The target was an acylphosphatase from Pseudomonadota.

Target sequence: MPERKSPTPEQHSSMPDGKSPLPAASAPAADAIARRLRIHGRVQGVWYRGSATAEAARLGLSGWVRNRSDGTVEALAIGPLVKVETFVAWAHRGPENARVSRVEVFEAELERLTGFEQRPTV

Starting nanobody: ELQLVESGGGLVQAGGSLTVSCAASGSTSYIFVMGWSRQAPGKERELVAEILSNGTTNYADTVKGRFTISRDNAKNTLYLQMNSLKPEDTAMYYCAAIVINWPPPSRRFYWGQGTQVTVSG

Folding the sequences together gives this model.
């Protein structure tokens, strides 16, 4: 393994603050799907929402993530099936400090969303 | 490689205020989220506040209304203004950043070395 961990040049569009390009999220394609997730475990206060938002942006997904007052995290992911499945697989792991015990996955109706956002705790 | 350097910690009396700063340098990557975590002795590190590249902010319930996160993009510096400090806010405060590199799977989590905040009271 002679190749060291060098950052690959980042090439992303759309940058409102001029510093950090973010892939433009698109409206759902004709074959897009939606999945709603409920994530259980030690998943709040561990950067789960920020990490989920970054993962969704990396995958080009639309949707949202929020904490719930019962201690769970809830998310909606919208996009091509393969990308949504990748997001769901990530959700089972979460960020390094999370301890995910269970991820419930539900079919969901498409919502007209651009991008992936964090929503208020409910 | 992205480097995060905190400063501004110190000793402060209960009810007081303090601002901690985090300077980011050396980045060749997109910084997607920045924020602050804290770790008190014998406890796990917990998220205090975060700010996304689009300006969205989130706070832990224990600090909401007392702490304000902000970012100066021109200086590439993150701030945490802490008001109405309590002894339970005593902790090592760590700056953190989530960076997305291309190509996937190039998501990285970067941490600073921490700055101590001690609230006496």
């Amino acid at each position: 393994m002679p190749e060291r961990k060098s950052p690959t040049p980042e090439q992303h569009s759309s940058m409102p603050d001029g510093k950090s390009p973010l892939p433009a999220a698109s409206a759902p394609a004709a074959d897009a799907i939606a999945r709603r997730l409920r994530i259980h475990g030690r998943v709040q206060g561990v950067w789960y929402r920020g990490s989920a938002t970054a993962e969704a942006a990396r995958l080009g997904l639309s949707g949202w993530v929020r904490n719930r007052s019962d201690g769970t995290v809830e998310a909606l992911a919208i996009g091509p099936l393969v990308k949504v499945e990748t997001f769901v697989a990530w959700a089972h792991r979460g960020p390094e400090n999370a301890r995910v015990s269970r991820v419930e996955v539900f079919e969901a109706e498409l919502e007209r969303l651009t991008g992936f956002e964090q929503r208020p705790t409910v | 490689e992205l480097q995060l350097v905190e400063s501004g910690g110190g000793l402060v009396q209960a009810g007081g205020s303090l601002t901690v700063s985090c300077a980011a340098s050396g980045s060749t990557s997109y910084i997607f989220v920045m924020g602050w975590s804290r770790q008190a002795p014998g406890k796990e590190r917990e998220l205090v506040a975060e700010i996304l590249s689009n300006g969205t902010t989130n706070y832990a319930d224990t600090v909401k209304g007392r702490f304000t996160i902000s970012r100066d993009n021109a200086k590439n510096t993150l701030y945490l203004q802490m008001n109405s400090l309590k002894p339970e806010d005593t902790a090592m405060y760590y700056c953190a950043a989530i960076v997305i590199n291309w190509p996937p799977p190039s998501r990285r989590f970067y941490w600073g070395q921490g700055t101590q905040v001690t609230v006496s009271g």

All structures and outcomes here were computed, and none was confirmed by experiment.

## Step 1: Y30G + L52F + P104A

Y30G + L52F + P104A was predicted to be helpful and became the reference, the design to build on and compare against. In CDR2, L52 had touched only target Q118, whereas the larger phenylalanine also reached helix residues G50 and T53. The binder shifted, bringing its P105 against target R58. Positions 30 and 104 made no lasting contact, so the ring was a plausible but unproven source of the gain.

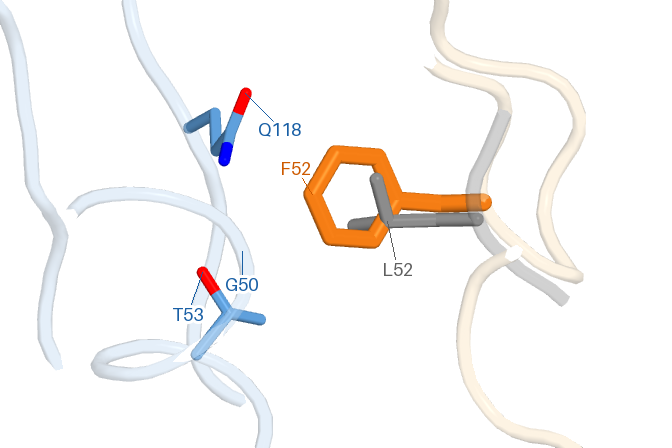
L52F beside target G50, T53 and Q118, with the old side chain gray, the new one orange and target residues blue. Here and below, any dashes link polar atoms that lie close in one sampled model; the text counts only contacts that most of the models share.

## Step 2: E50Q + F52K + I98F

E50Q + F52K + I98F was expected to reduce affinity sharply and was discarded. No reliable binding arrangement emerged. In the reference, E50 of CDR2 hydrogen-bonded to target Q118, and I98 of CDR3 lay against target W47. Altering that bond, crowding the tryptophan or replacing the F52 ring with a charge could each have been responsible.

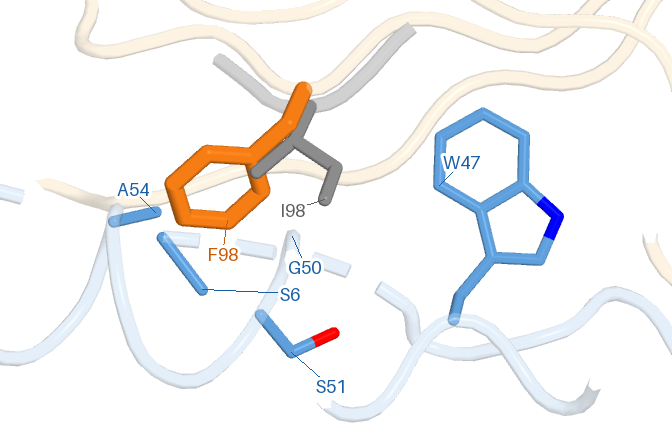
I98F overlaid on the reference pose, near target W47, G50, S51 and A54.

## Step 3: F52L + R107G + R108A

F52L + R107G + R108A was predicted to be harmless but no better, so the reference stayed. Leucine lost target G50, while glycine gave up R107's salt bridge to target E55 and its packing on A54 and W90. Position 108 stayed unengaged. New contacts, from binder V33 to target G50 and from I100 and W102 to target R58, may have compensated.

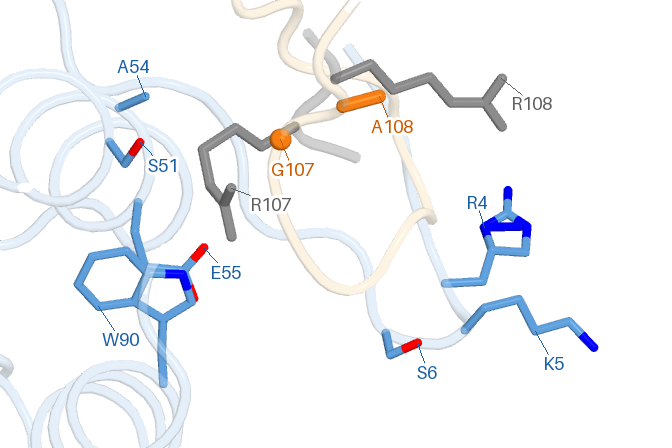
R107G + R108A with target A54, E55 and W90.

## Step 4: F32S + F52N + V99Y

Predicted to be harmful, F32S + F52N + V99Y was dropped. F32 in CDR1 had covered target T53, A54 and A57, but serine reached only A54. N52 merely grazed target Q118, and position 99 held no contact. Small polar groups probably covered the helix less well than the two rings.

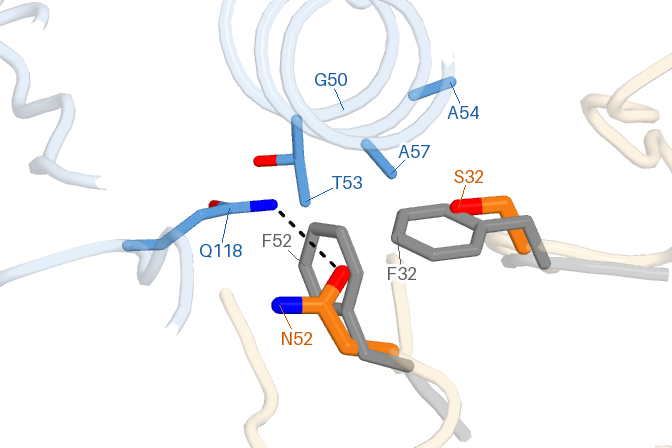
F32S + F52N with target G50, T53, A54, A57 and Q118.

## Step 5: F32W + E50D

Affinity was expected to stay about level with F32W + E50D, which was not adopted. W32 kept the helix contacts and added a hydrogen bond to target T53. The shorter D50 bonded to target W47 instead of Q118. Binder F52 lost target G50 and F109 lost target W47, perhaps cancelling the gains.

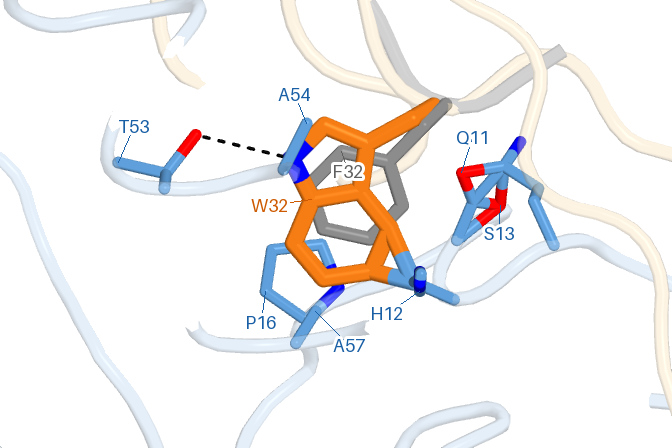
F32W near target T53, A54 and A57, with the old binder overlaid on the new pose.

## Step 6: S53N + V99Y + F109E

S53N + V99Y + F109E was expected to enhance affinity greatly and became the reference. In CDR3, F109 had rested on target W47. Glutamate instead met target loop residues P95 and E96, hydrogen-bonding to the E96 backbone despite the nearby like charge.

As the binder shifted, I100 reached target R58 and the P105 backbone bonded to it, while F52 left target Q118. Positions 53 and 99 had no persistent partners, making F109E the likeliest contributor, though it was never tested alone.

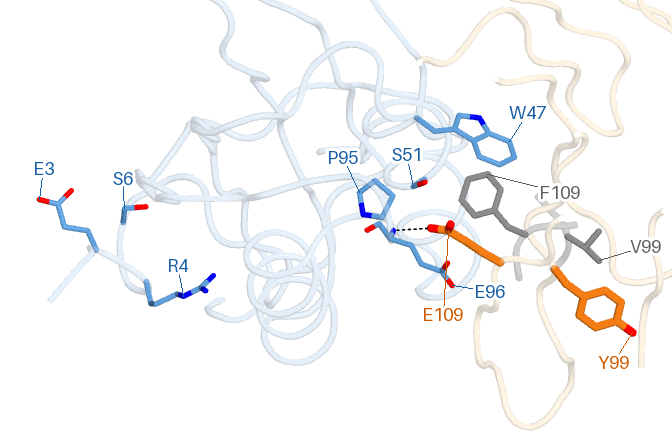
F109E + V99Y with target W47, P95 and E96.

## Step 7: Y99V + S106T

Y99V + S106T was predicted to be helpful and was carried forward as the reference. Both changes lay in CDR3. Position 99 remained unengaged on returning to valine, and T106 only brushed target R58, as serine had. The pose moved, but the contacts did not explain the gain.

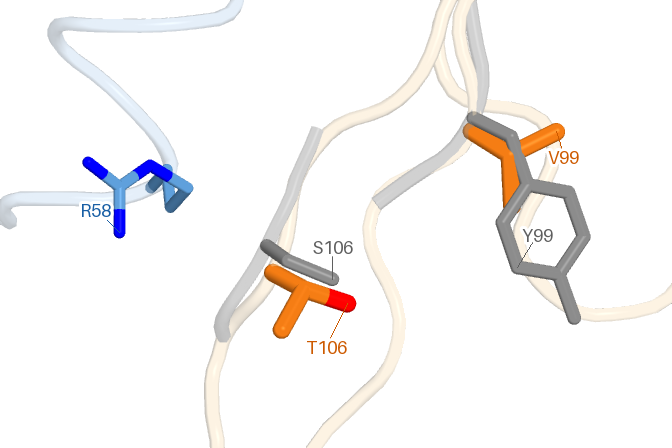
S106T + Y99V with target R58.

## Step 8: I98M + I100V + E109N

A large reduction in affinity was expected from I98M + I100V + E109N, which yielded no dependable complex and was rejected. The two isoleucines had spanned target W47, S51, A54 and R58. Flexible methionine and shorter valine may have fitted that surface poorly, and asparagine may have missed the target E96 backbone.

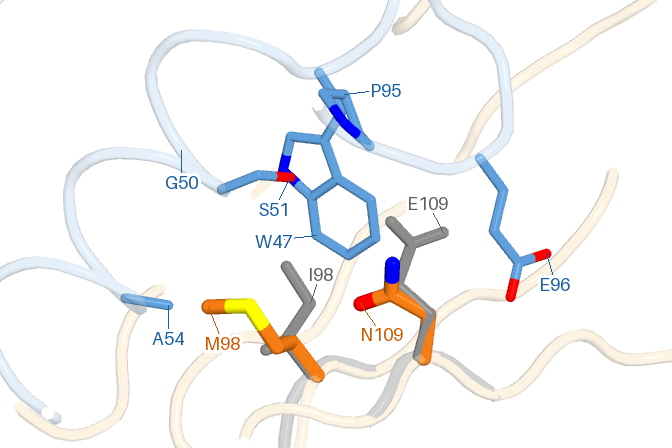
I98M + E109N on the reference pose, near target W47, S51, P95 and E96.

## Step 9: P105L + E109N

P105L + E109N was predicted to be very harmful, and the reference stood. The binder's placement became uncertain. P105 and E109 had held target R58 and E96, respectively. Proline restricts the backbone, so leucine may have loosened CDR3 just as its other attachment was altered.

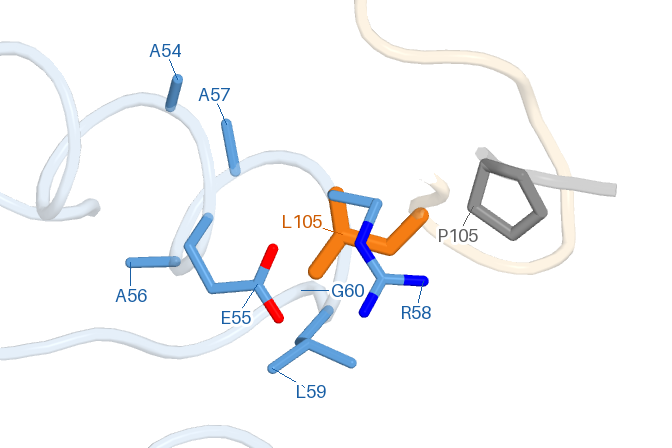
P105L on the reference pose, beside target A54 through G60.

## Step 10: E50L + W102I + P105E

E50L + W102I + P105E was expected to reduce affinity severely and was set aside, with no credible pose. Leucine could not supply E50's hydrogen bonds to target W47 and Q118. W102 had only skimmed target A57 and R58. Glutamate at 105 might have attracted that arginine, but any such benefit failed to rescue the combination.

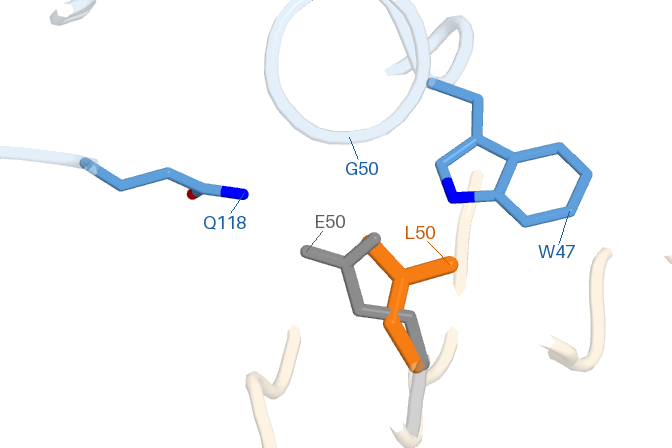
E50L on the reference pose, with target W47, G50 and Q118.

## Step 11: F32V + A97Y

F32V + A97Y was predicted to be neutral, leaving the reference in place. Valine kept target T53 and A54 but lost A57. Tyrosine in CDR3 hardly touched target W47, like alanine before it. Binder F52 regained target G50 and Q118, while hydrogen bonds to target R42, R58 and E96 disappeared, suggesting an even trade.

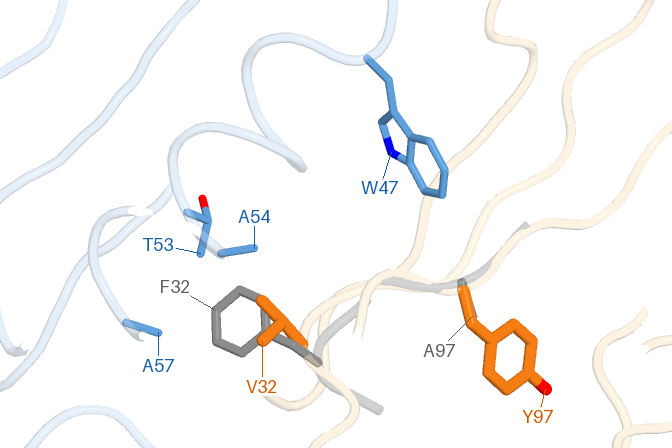
F32V + A97Y near target W47, T53, A54 and A57, with the old binder overlaid on the new pose.

## Step 12: M34L + A96V + E109N

Predicted to be strongly harmful, M34L + A96V + E109N gave no trustworthy structure and was dropped. Binder A96 had sat against target W47, which M34 only grazed, so branched valine may have crowded the ring. Every variant containing E109N fared badly, although none isolated it.

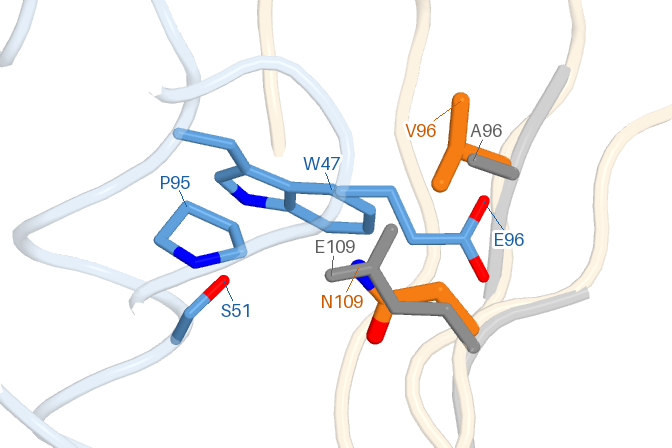
E109N + A96V on the reference pose, with target W47, S51, P95 and E96.

## Step 13: F52Q + A96N + I98Y

F52Q + A96N + I98Y was expected to reduce affinity steeply and was not kept. The binder could not be placed reliably. Its F52 had contacted target T53, while A96 and I98 both met target W47. Larger, more polar replacements at 96 and 98 probably suited the tryptophan poorly.

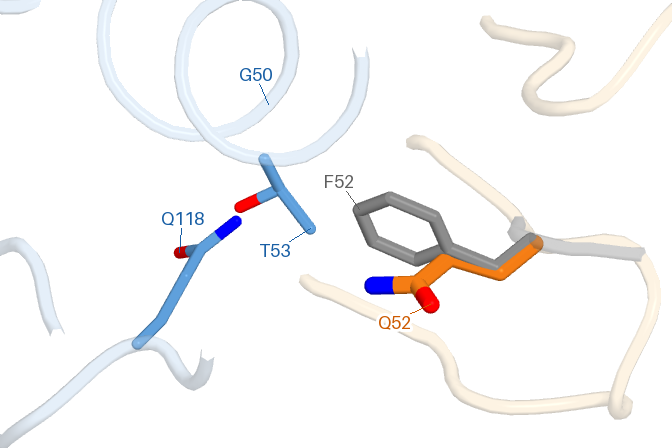
F52Q on the reference pose, with target G50, T53 and Q118.

## Step 14: S29F + N101D + P105G

S29F + N101D + P105G was predicted to be highly harmful and was discarded without a convincing pose. Neither S29 nor N101 had engaged the target consistently. Suspicion therefore fell on glycine, which removed the proline ring from target R58 and may have made CDR3 too flexible.

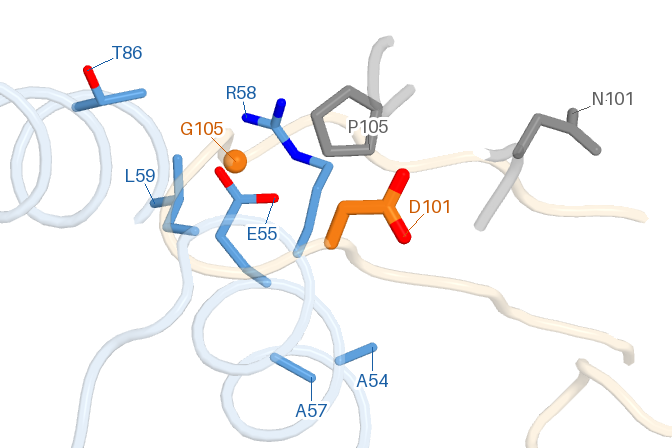
P105G + N101D on the reference pose, near target E55, A57 and R58.

## Step 15: F32T + F52R + W102L

Greatly reduced affinity was expected for F32T + F52R + W102L, so the reference remained. The binding geometry was unresolved. Three aromatic side chains on or near the target helix vanished together, and arginine put a charge where F52 had met target T53, plausibly undermining the packing.

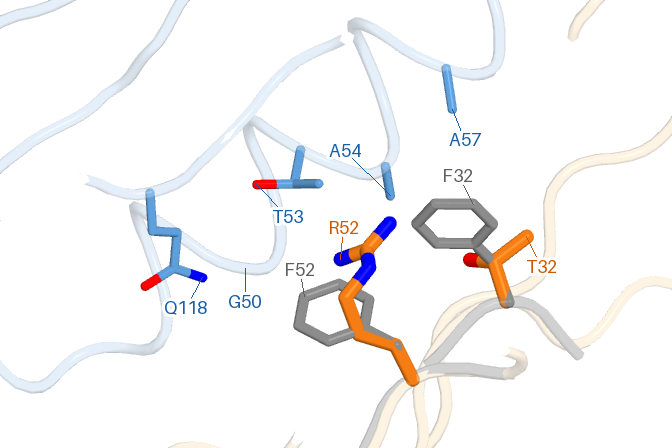
F32T + F52R on the reference pose, near target T53, A54 and A57.

## Step 16: F32L + E50I + A97F

F32L + E50I + A97F was predicted to be severely harmful and was rejected, again lacking a reliable pose. Step 11 had tolerated similar changes at 32 and 97, which pointed to the loss of E50's hydrogen bonds to target W47 and Q118 as the likelier cause.

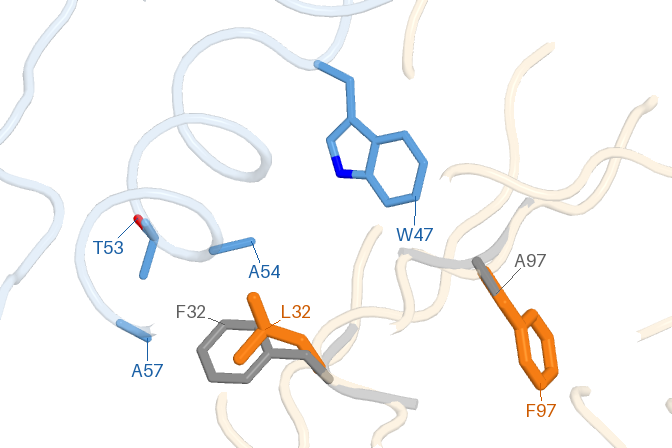
F32L + A97F on the reference pose, with target W47, T53, A54 and A57.

## What the predictions favored

The best design came from step 7. It carried Y30G + L52F + S53N + P104A + S106T + F109E and was predicted to bind far better than the start.

Final sequence: ELQLVESGGGLVQAGGSLTVSCAASGSTSGIFVMGWSRQAPGKERELVAEIFNNGTTNYADTVKGRFTISRDNAKNTLYLQMNSLKPEDTAMYYCAAIVINWPAPTRREYWGQGTQVTVSG

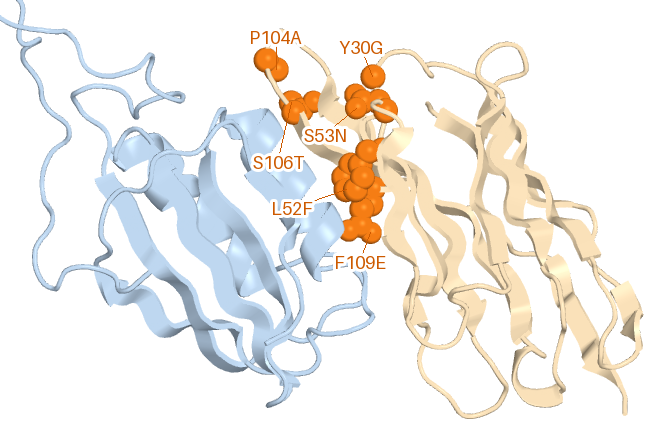
The final complex, with the target pale blue, the binder pale orange and side chains that differ from the start as orange spheres.

The predictions favored surrounding target W47 with nonpolar binder residues V33, L47, A96, I98 and W111, plus a hydrogen-bonding acid at 50. Along the target helix, they favored hydrophobic side chains at 32, 52 and 100, and proline at 105 against target R58. Glutamate at 109 suited the target's P95–E96 loop. Framework contacts to target R42, G45 and R99 went untested, while binder R107's salt bridge appeared dispensable in an earlier reference.

The combinations to avoid put polar residues at 32 or 52, removed the acid at 50, enlarged A96, replaced I98 or P105, or introduced asparagine at 109. Because changes always came in groups, each of these preferences remained an inference.